# Reviewing a minibinder against a bacterial universal stress protein

The binder covers a largely hydrophobic patch on a bacterial universal stress protein, made up of an exposed strand edge, the helix beside it and the C-terminal tail, with arginines at the margins.

Target sequence: MEYKKALIIIRNKDYALDGMRSALGLAVENMYSYAHLLDTEIDKLDDNNQDRLEMLRDMEGEVYTNVQSNVDQNGLEFMSIEELGEKLREMDVIVPYGII

Starting binder sequence: MEEKIREVIRKMYELAKKYGQELEIFIKPREVRAELYITDDKGEEHKYIIIASQDSPFTLEQILSILEDILLIMKIMLEYNN

In silico complex, binder last:
Amino acid sequence: MEYKKALIIIRNKDYALDGMRSALGLAVENMYSYAHLLDTEIDKLDDNNQDRLEMLRDMEGEVYTNVQSNVDQNGLEFMSIEELGEKLREMDVIVPYGII
Amino acid sequence: MEEKIREVIRKMYELAKKYGQELEIFIKPREVRAELYITDDKGEEHKYIIIASQDSPFTLEQILSILEDILLIMKIMLEYNN
């Protein structure tokens, strides 16, 4: 495998969209890129952010969450904390995002 | 603030000790990086890089928040790996 894998962990609603955009930015830089909205509910994505989510998925990335409302409202992929632990052990780089 | 930072560091130490794993943390004005070494069931050591960075210097409150996130990541990786 030629590409590195990165996962961005988002725990602050105020920076969730920025974190998801950063995941897409990493995918453009030749990484398999993922995000996880951990215990963080977000609003309905607007058209631009829905397009960004689709673009990330086209590049084989994904946005996960353990909050069911994010799945129901925005079609994000559910991933429990236990599953996140397994996914993190597959990553080359882990980025805690929204620490401001 | 000082008490909270001390408590996070203590928790990191206790977690690393409990699971026999090694943790290195590098704190720079614009970058906090943790390198976590986990030995699996087969005796193979794996290195994981946890990193946060920004264009301006972190405040102490931001440093604390990053350290708390690193601790959480350690818990998720070590306690749910079993």
């Amino acid at each position: 495998m030629e590409y590195k894998k990165a996962l961005i962990i988002i725990r602050n609603k105020d920076y969730a969209l920025d974190g998801m955009r950063s995941a897409l930015g990493l995918a453009v830089e030749n990484m398999y890129s993922y995000a996880h909205l951990l215990d963080t509910e977000i609003d309905k994505l607007d058209d631009n952010n829905q397009d960004r989510l689709e673009m990330l998925r086209d590049m084989e990335g994904e946005v996960y969450t353990n909050v069911q409302s994010n799945v129901d409202q925005n079609g994000l992929e559910f991933m429990s904390i236990e599953e996140l632990g397994e996914k993190l052990r597959e990553m080359d780089v882990i980025v805690p995002y929204g620490i401001i | 603030m000082e008490e909270k930072i001390r408590e996070v560091i203590r928790k990191m130490y206790e977690l690393a000790k409990k699971y026999g794993q090694e943790l290195e943390i590098f704190i720079k004005p614009r970058e906090v990086r943790a390198e976590l070494y986990i030995t699996d069931d087969k005796g193979e050591e794996h290195k994981y890089i946890i990193i946060a960075s920004q264009d301006s210097p972190f405040t102490l409150e931001q440093i604390l928040s990053i350290l708390e996130d690193i601790l959480l990541i350690m818990k998720i990786m070590l306690e749910y790996n079993n």

The 82-residue binder pairs its third strand with the target's strand at I94, and lays its second helix across target I9, I81, L84, L88, P96 and I99. All structures and outcomes here are computational predictions, not experimental measurements. Each variant is compared with its parent, the best design up to that point.

## 1. I51V and N81G

Binder I51, in the third strand, makes a backbone hydrogen bond with target I94, while binder N81, just past the second helix, packs and hydrogen-bonds against target R89. The calculation favors the pair, which becomes the parent. V51 keeps the strand pairing, and G81 bonds to R89 through its backbone. Glycine may ease the turn out of the helix, but neither mutation can be credited alone.

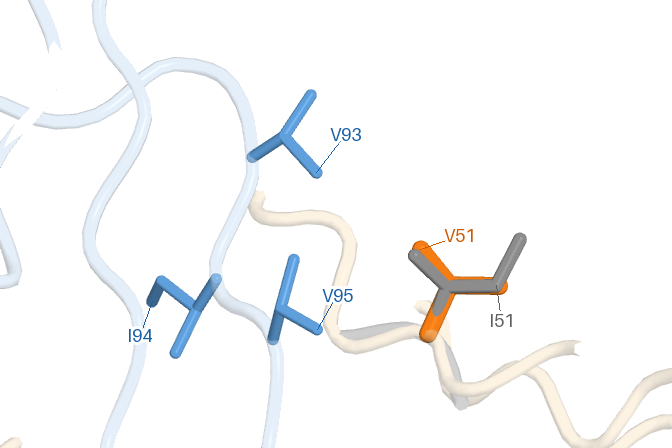
Binder I51V beside target V93, I94 and V95, with the old side chain gray, the new one orange and target residues blue. Each close-up shows one of several predicted models, with close polar atoms joined by dashes; some don't hold up in repeat predictions, and the text doesn't count them.

## 2. D69S

Binder D69, in the second helix, forms a salt bridge with target R11 and rests on P96. The modelled interaction gets stronger, and D69S is carried forward. Serine gives up the salt bridge but still touches P96, and binder I49 gains a backbone hydrogen bond with target D92. Perhaps burying a carboxylate beside the hydrophobic patch costs more than the ion pair returns.

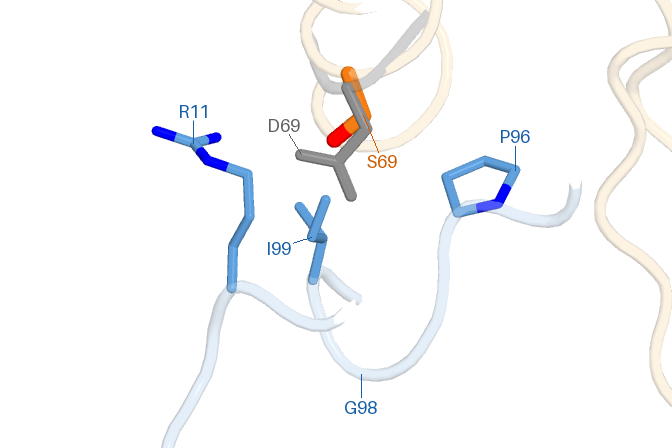
Binder D69S with target R11, P96, G98 and I99.

## 3. D41K and S56E

Both are binder loop positions without lasting contact with the target. Computed binding is about the same, so the parent stays. The new side chains also miss the target, which probably explains why their charges matter little. Elsewhere, binder S69 trades target P96 for a hydrogen bond to R11.

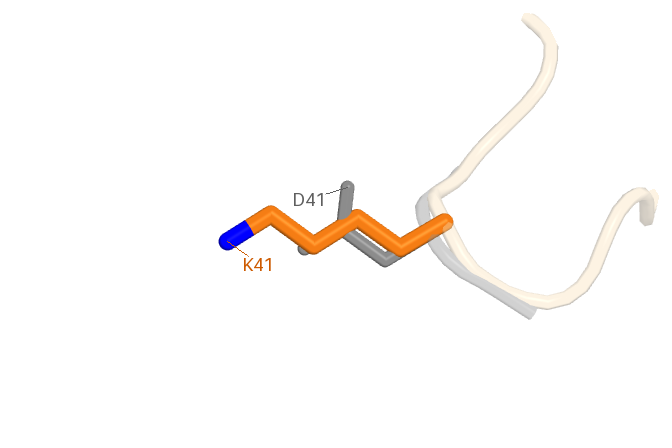
Binder D41K, with no target residue near enough to draw.

## 4. L72I and Y80F

In the binder's second helix, L72 lies against target R11, and Y80 against target I81 and E82. The variant matches its parent in silico and is not adopted. I72 and F80 keep the same partners, suggesting that position 80 works through its ring and can spare the hydroxyl.

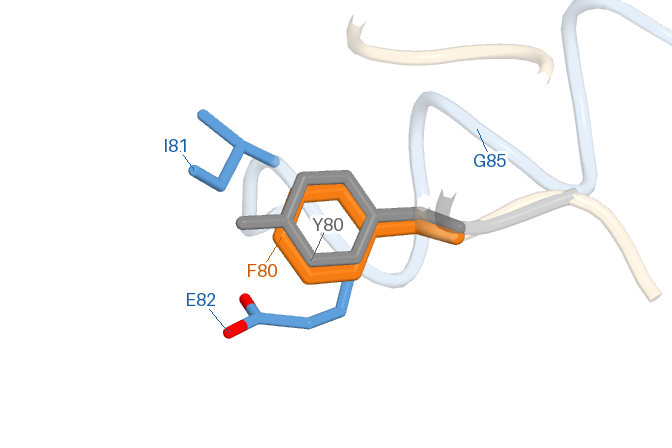
Binder Y80F with target I81, E82 and G85.

## 5. K28R

K28, in the binder's first strand, has no persistent partner on the target. The calculation shows no real preference, and lysine stays. Arginine preserves the charge and likewise makes no lasting contact.

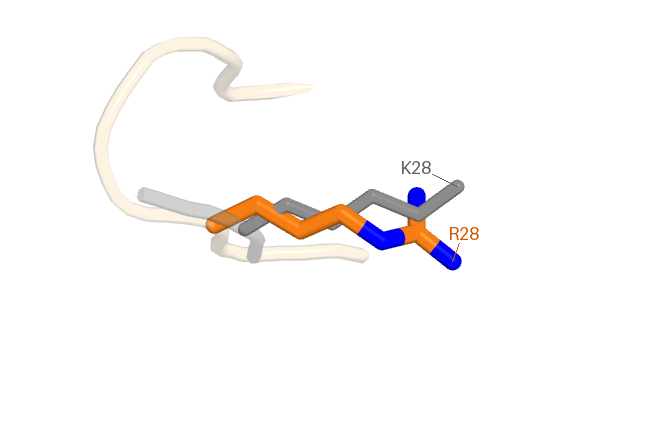
Binder K28R, too far from the target for any of its residues to appear.

## 6. F58W

F58 sits in the binder loop before the second helix and has no stable contact with the target. Computed binding goes up, and this variant becomes the parent. W58 just grazes target I99, while binder S69 leaves P96 to hydrogen-bond with R11. The larger ring may help support the target's tail, though so light a touch does not fully explain the gain.

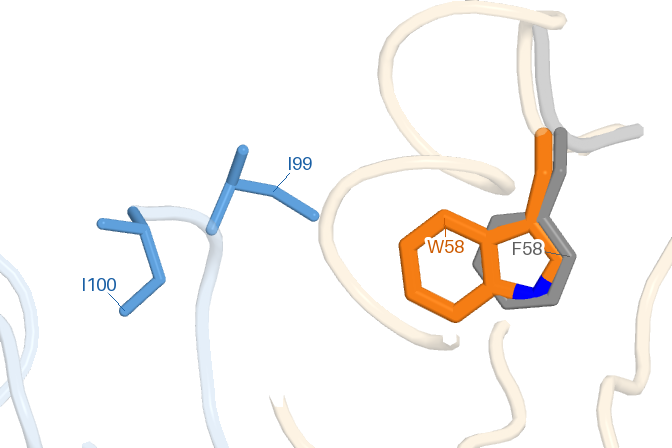
Binder F58W near target I99 and I100.

## 7. M77S

Binder M77 reaches from the second helix to target L88 and I94, and its backbone hydrogen-bonds to R89. The modelled interaction gets much weaker, so methionine stays. S77 touches only L88, and binder Y48 loses its hold on R89 and contacts I94 instead. The short polar side chain probably leaves a hydrophobic hollow unfilled between the target's helix and strand.

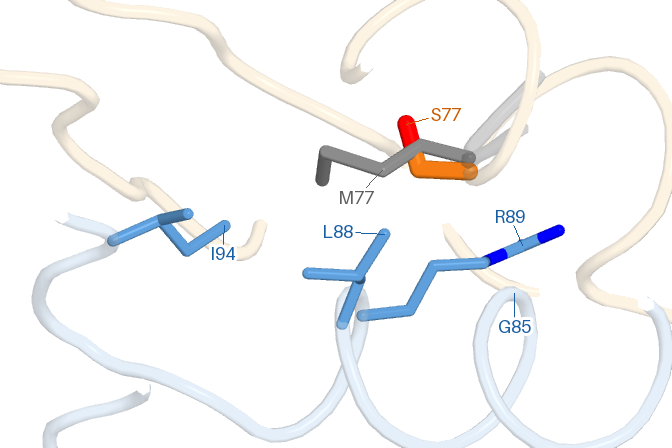
Binder M77S among target G85, L88, R89 and I94.

## 8. S65E

In the parent, binder S65 lies against target I99 and hydrogen-bonds to the backbone of I100. The mutation is disfavored by the calculation and dropped. E65 still meets I99, but the I100 bond disappears, as does that between binder S69 and target R11. A charged glutamate side chain cannot donate a hydrogen bond as serine can, and may also be too long for the space.

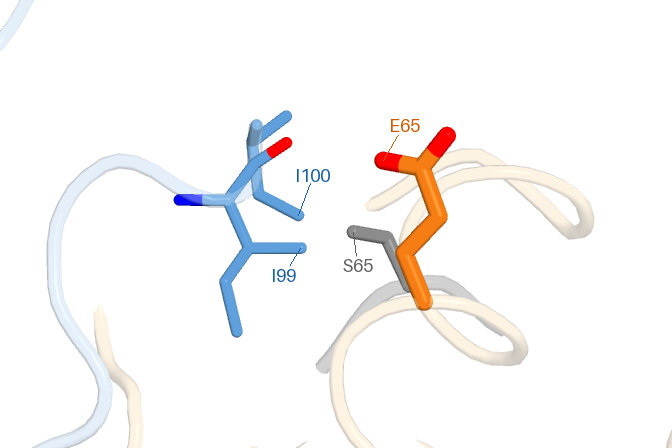
Binder S65E beside target I99 and I100.

## 9. Q62I and S65I

Both residues of the binder's second helix contact target I99, with S65 also bonding to the I100 backbone. This variant underperforms in silico, leaving the parent in place. I62 shifts to I100 and I65 stays on I99, without the hydrogen bond. Together with S65E, this suggests that the hydroxyl at 65 is useful, although Q62I could share responsibility.

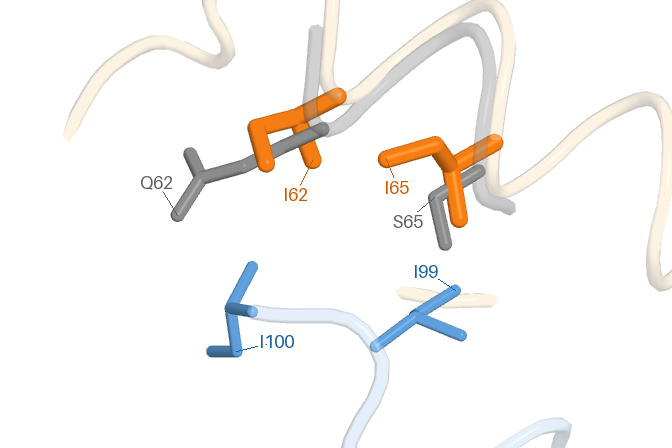
Binder Q62I and S65I with target I99 and I100.

## 10. Y80A

The ring of binder Y80 covers target I81 and E82. Computed binding goes down, and tyrosine is retained. Alanine loses both partners and touches only target G85. Since the variant containing phenylalanine holds level, the likely cause is the loss of a broad surface against the target's helix.

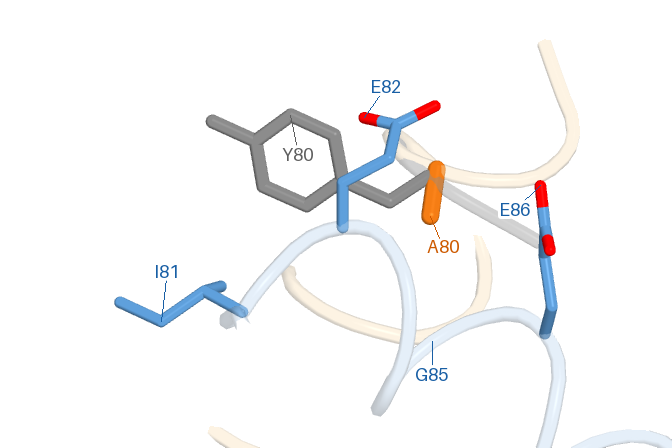
Binder Y80A facing target I81, E82, G85 and E86.

## 11. I49E and L78I

Binder I49 pairs through its backbone with target D92 and I94, while L78, in the second helix, only brushes target R89. The calculation disfavors the combination, and it is set aside. E49 keeps the I94 bond but loses D92, and I78 remains marginal to the interface. Repulsion between E49 and D92 is plausible, but a β-branched residue at 78 could also unsettle the helix.

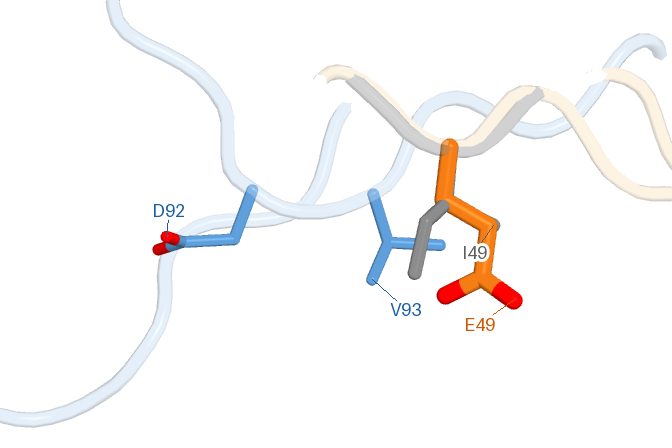
Binder I49E next to target D92 and V93.

## 12. K28T

Binder K28 lies in the first strand, away from the interface. With threonine there, the modelled interaction is essentially unchanged, and the parent stands. T28 gains no partner either. As with arginine, the position seems tolerant because it does not engage the target.

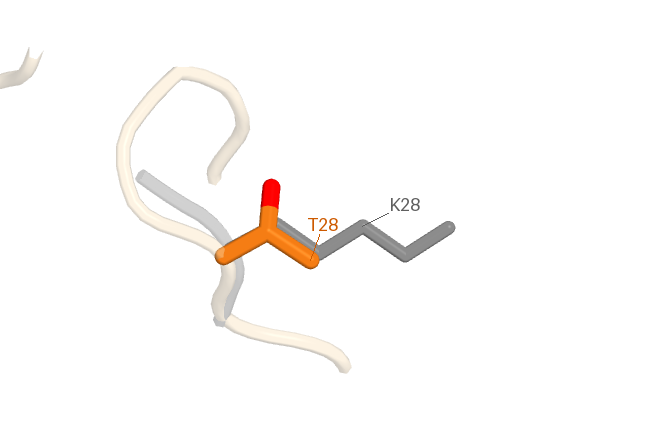
Binder K28T, with no target residue in range to be shown.

## 13. I73F

Binder I73 occupies the middle of the patch, touching target I9, L88, I94 and P96. The modelled interaction weakens, so isoleucine is kept. F73 exchanges L88 for R11, binder M77 loses I94, and binder S65 lets go of the target's tail. The ring is probably too bulky for this site and displaces its neighbors.

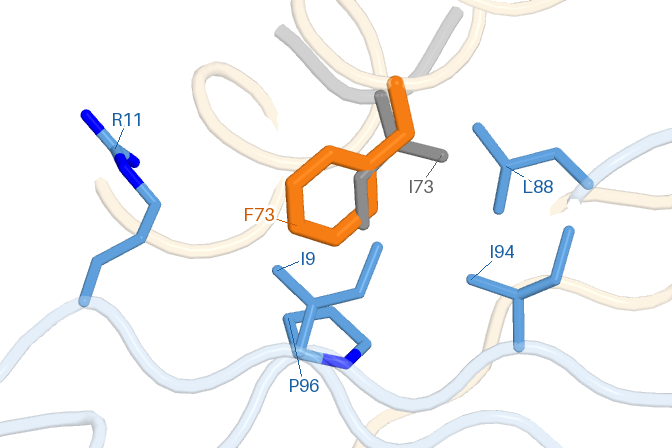
Binder I73F amid target I9, R11, L88, I94 and P96.

## 14. G81Q and N82A

At the binder's C-terminus, G81 lightly touches target G85, E86 and R89, and N82 bonds through its backbone to R89. Computed binding falls, and neither mutation is kept. Q81 skims target E82 and R89, while A82 moves onto target E82 and E83 and makes a backbone bond to E86. Binder I38 also loses R89. The terminus apparently settles less well, possibly for want of glycine's flexibility, though the two effects cannot be separated.

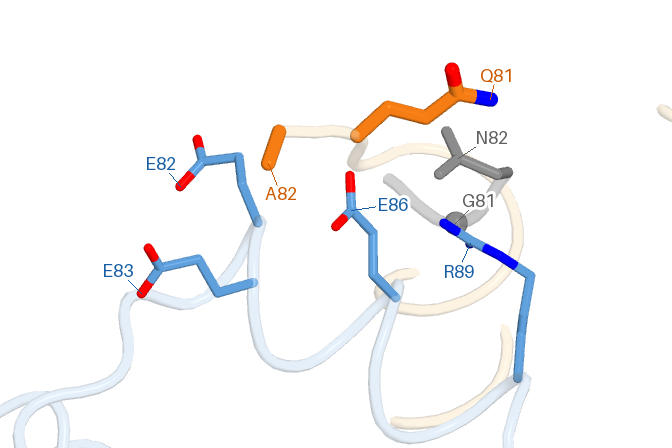
Binder G81Q and N82A with target E82, E83, E86 and R89, the old binder overlaid on the new pose.

## 15. I38W and N82E

Binder I38, in the second strand, leans on target R89, to which binder N82 makes a backbone hydrogen bond. The pair underperforms the parent in silico and is discarded. W38 still contacts R89, but binder E82 hardly reaches it and the bond is gone. That loss, shared with the previous variant, may matter, as may the bulk of tryptophan.

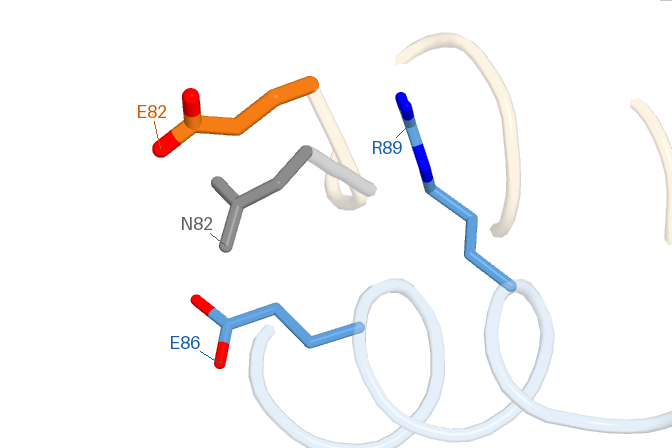
Binder N82E near target E86 and R89.

## 16. I76V and Y80P

Binder I76 contacts target I81, L84 and L88, and Y80, a helical turn later, covers target I81 and E82. The calculation strongly disfavors this variant, so the parent remains. V76 no longer reaches L88, and P80 has no lasting target contact. Proline removes the aromatic ring and probably distorts the end of the helix, but the shorter valine may add to the loss.

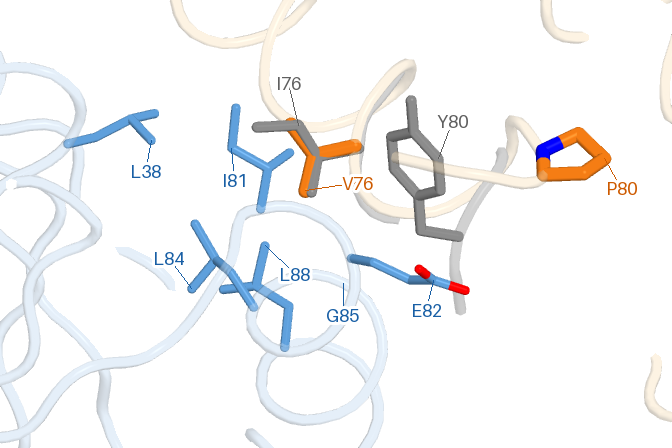
Binder I76V and Y80P with target L38, I81, E82, L84, G85 and L88.

## 17. L78Y

Binder L78, late in the second helix, makes only glancing contact with target R89. Computed binding drops sharply, and leucine stays. Y78 is just as peripheral, and although binder S69 loses its bond to target R11, the contacts do not account for so large an effect. Tyrosine may disturb the binder's own packing, which could also apply to isoleucine in variant 11.

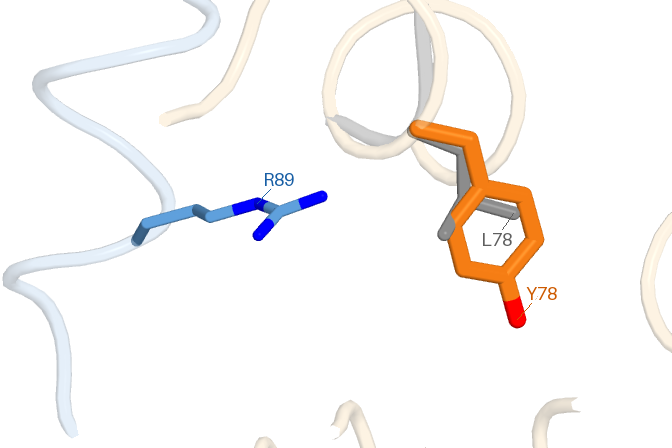
Binder L78Y beside target R89.

## The resulting design

The best design is variant 6, which carries I51V, F58W, D69S and N81G. It far outperforms the starting binder in silico, and its interface is predicted with confidence.

Final binder sequence: MEEKIREVIRKMYELAKKYGQELEIFIKPREVRAELYITDDKGEEHKYIIVASQDSPWTLEQILSILESILLIMKIMLEYGN

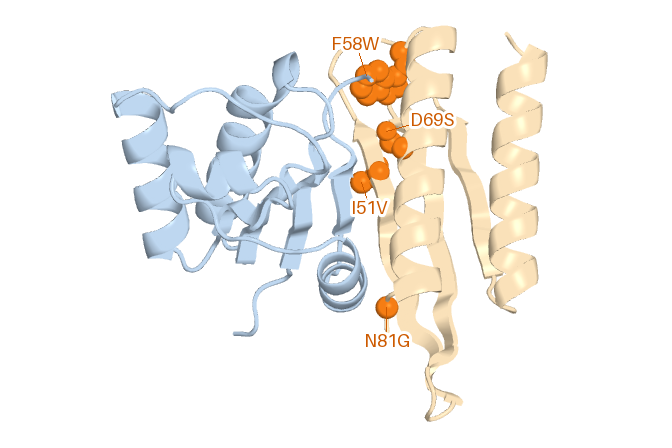
The final complex, with the target pale blue, the binder pale orange and side chains that differ from the start as orange spheres.

## What this target wants

The predictions favor a binder that pairs a strand with target D92 and I94, here through positions 49 and 51, and lays a hydrophobic helix face beside it. That face does best with isoleucine at 73, a long nonpolar side chain at 77 to span target L88 and I94, and an aromatic ring at 80 over target I81 and E82. Binder I50 and I76 extend the nonpolar packing.

Toward target R11 and the tail, the models prefer serine at binder positions 65 and 69, even at the cost of a salt bridge, and tryptophan at 58. At the opposite edge, the favored arrangement surrounds target R89 with binder I38, Y48 and a G81–N82 terminus.

The calculations argue against shrinking binder positions 77 or 80, enlarging 73, putting glutamate at 65, or replacing L78 with tyrosine despite its slight contact. Glutamate at 49, isoleucine at 65 and proline at 80 are also suspect, though each appears only alongside another mutation. Binder positions 28, 41 and 56 tolerate the changes tried, with no predicted gain.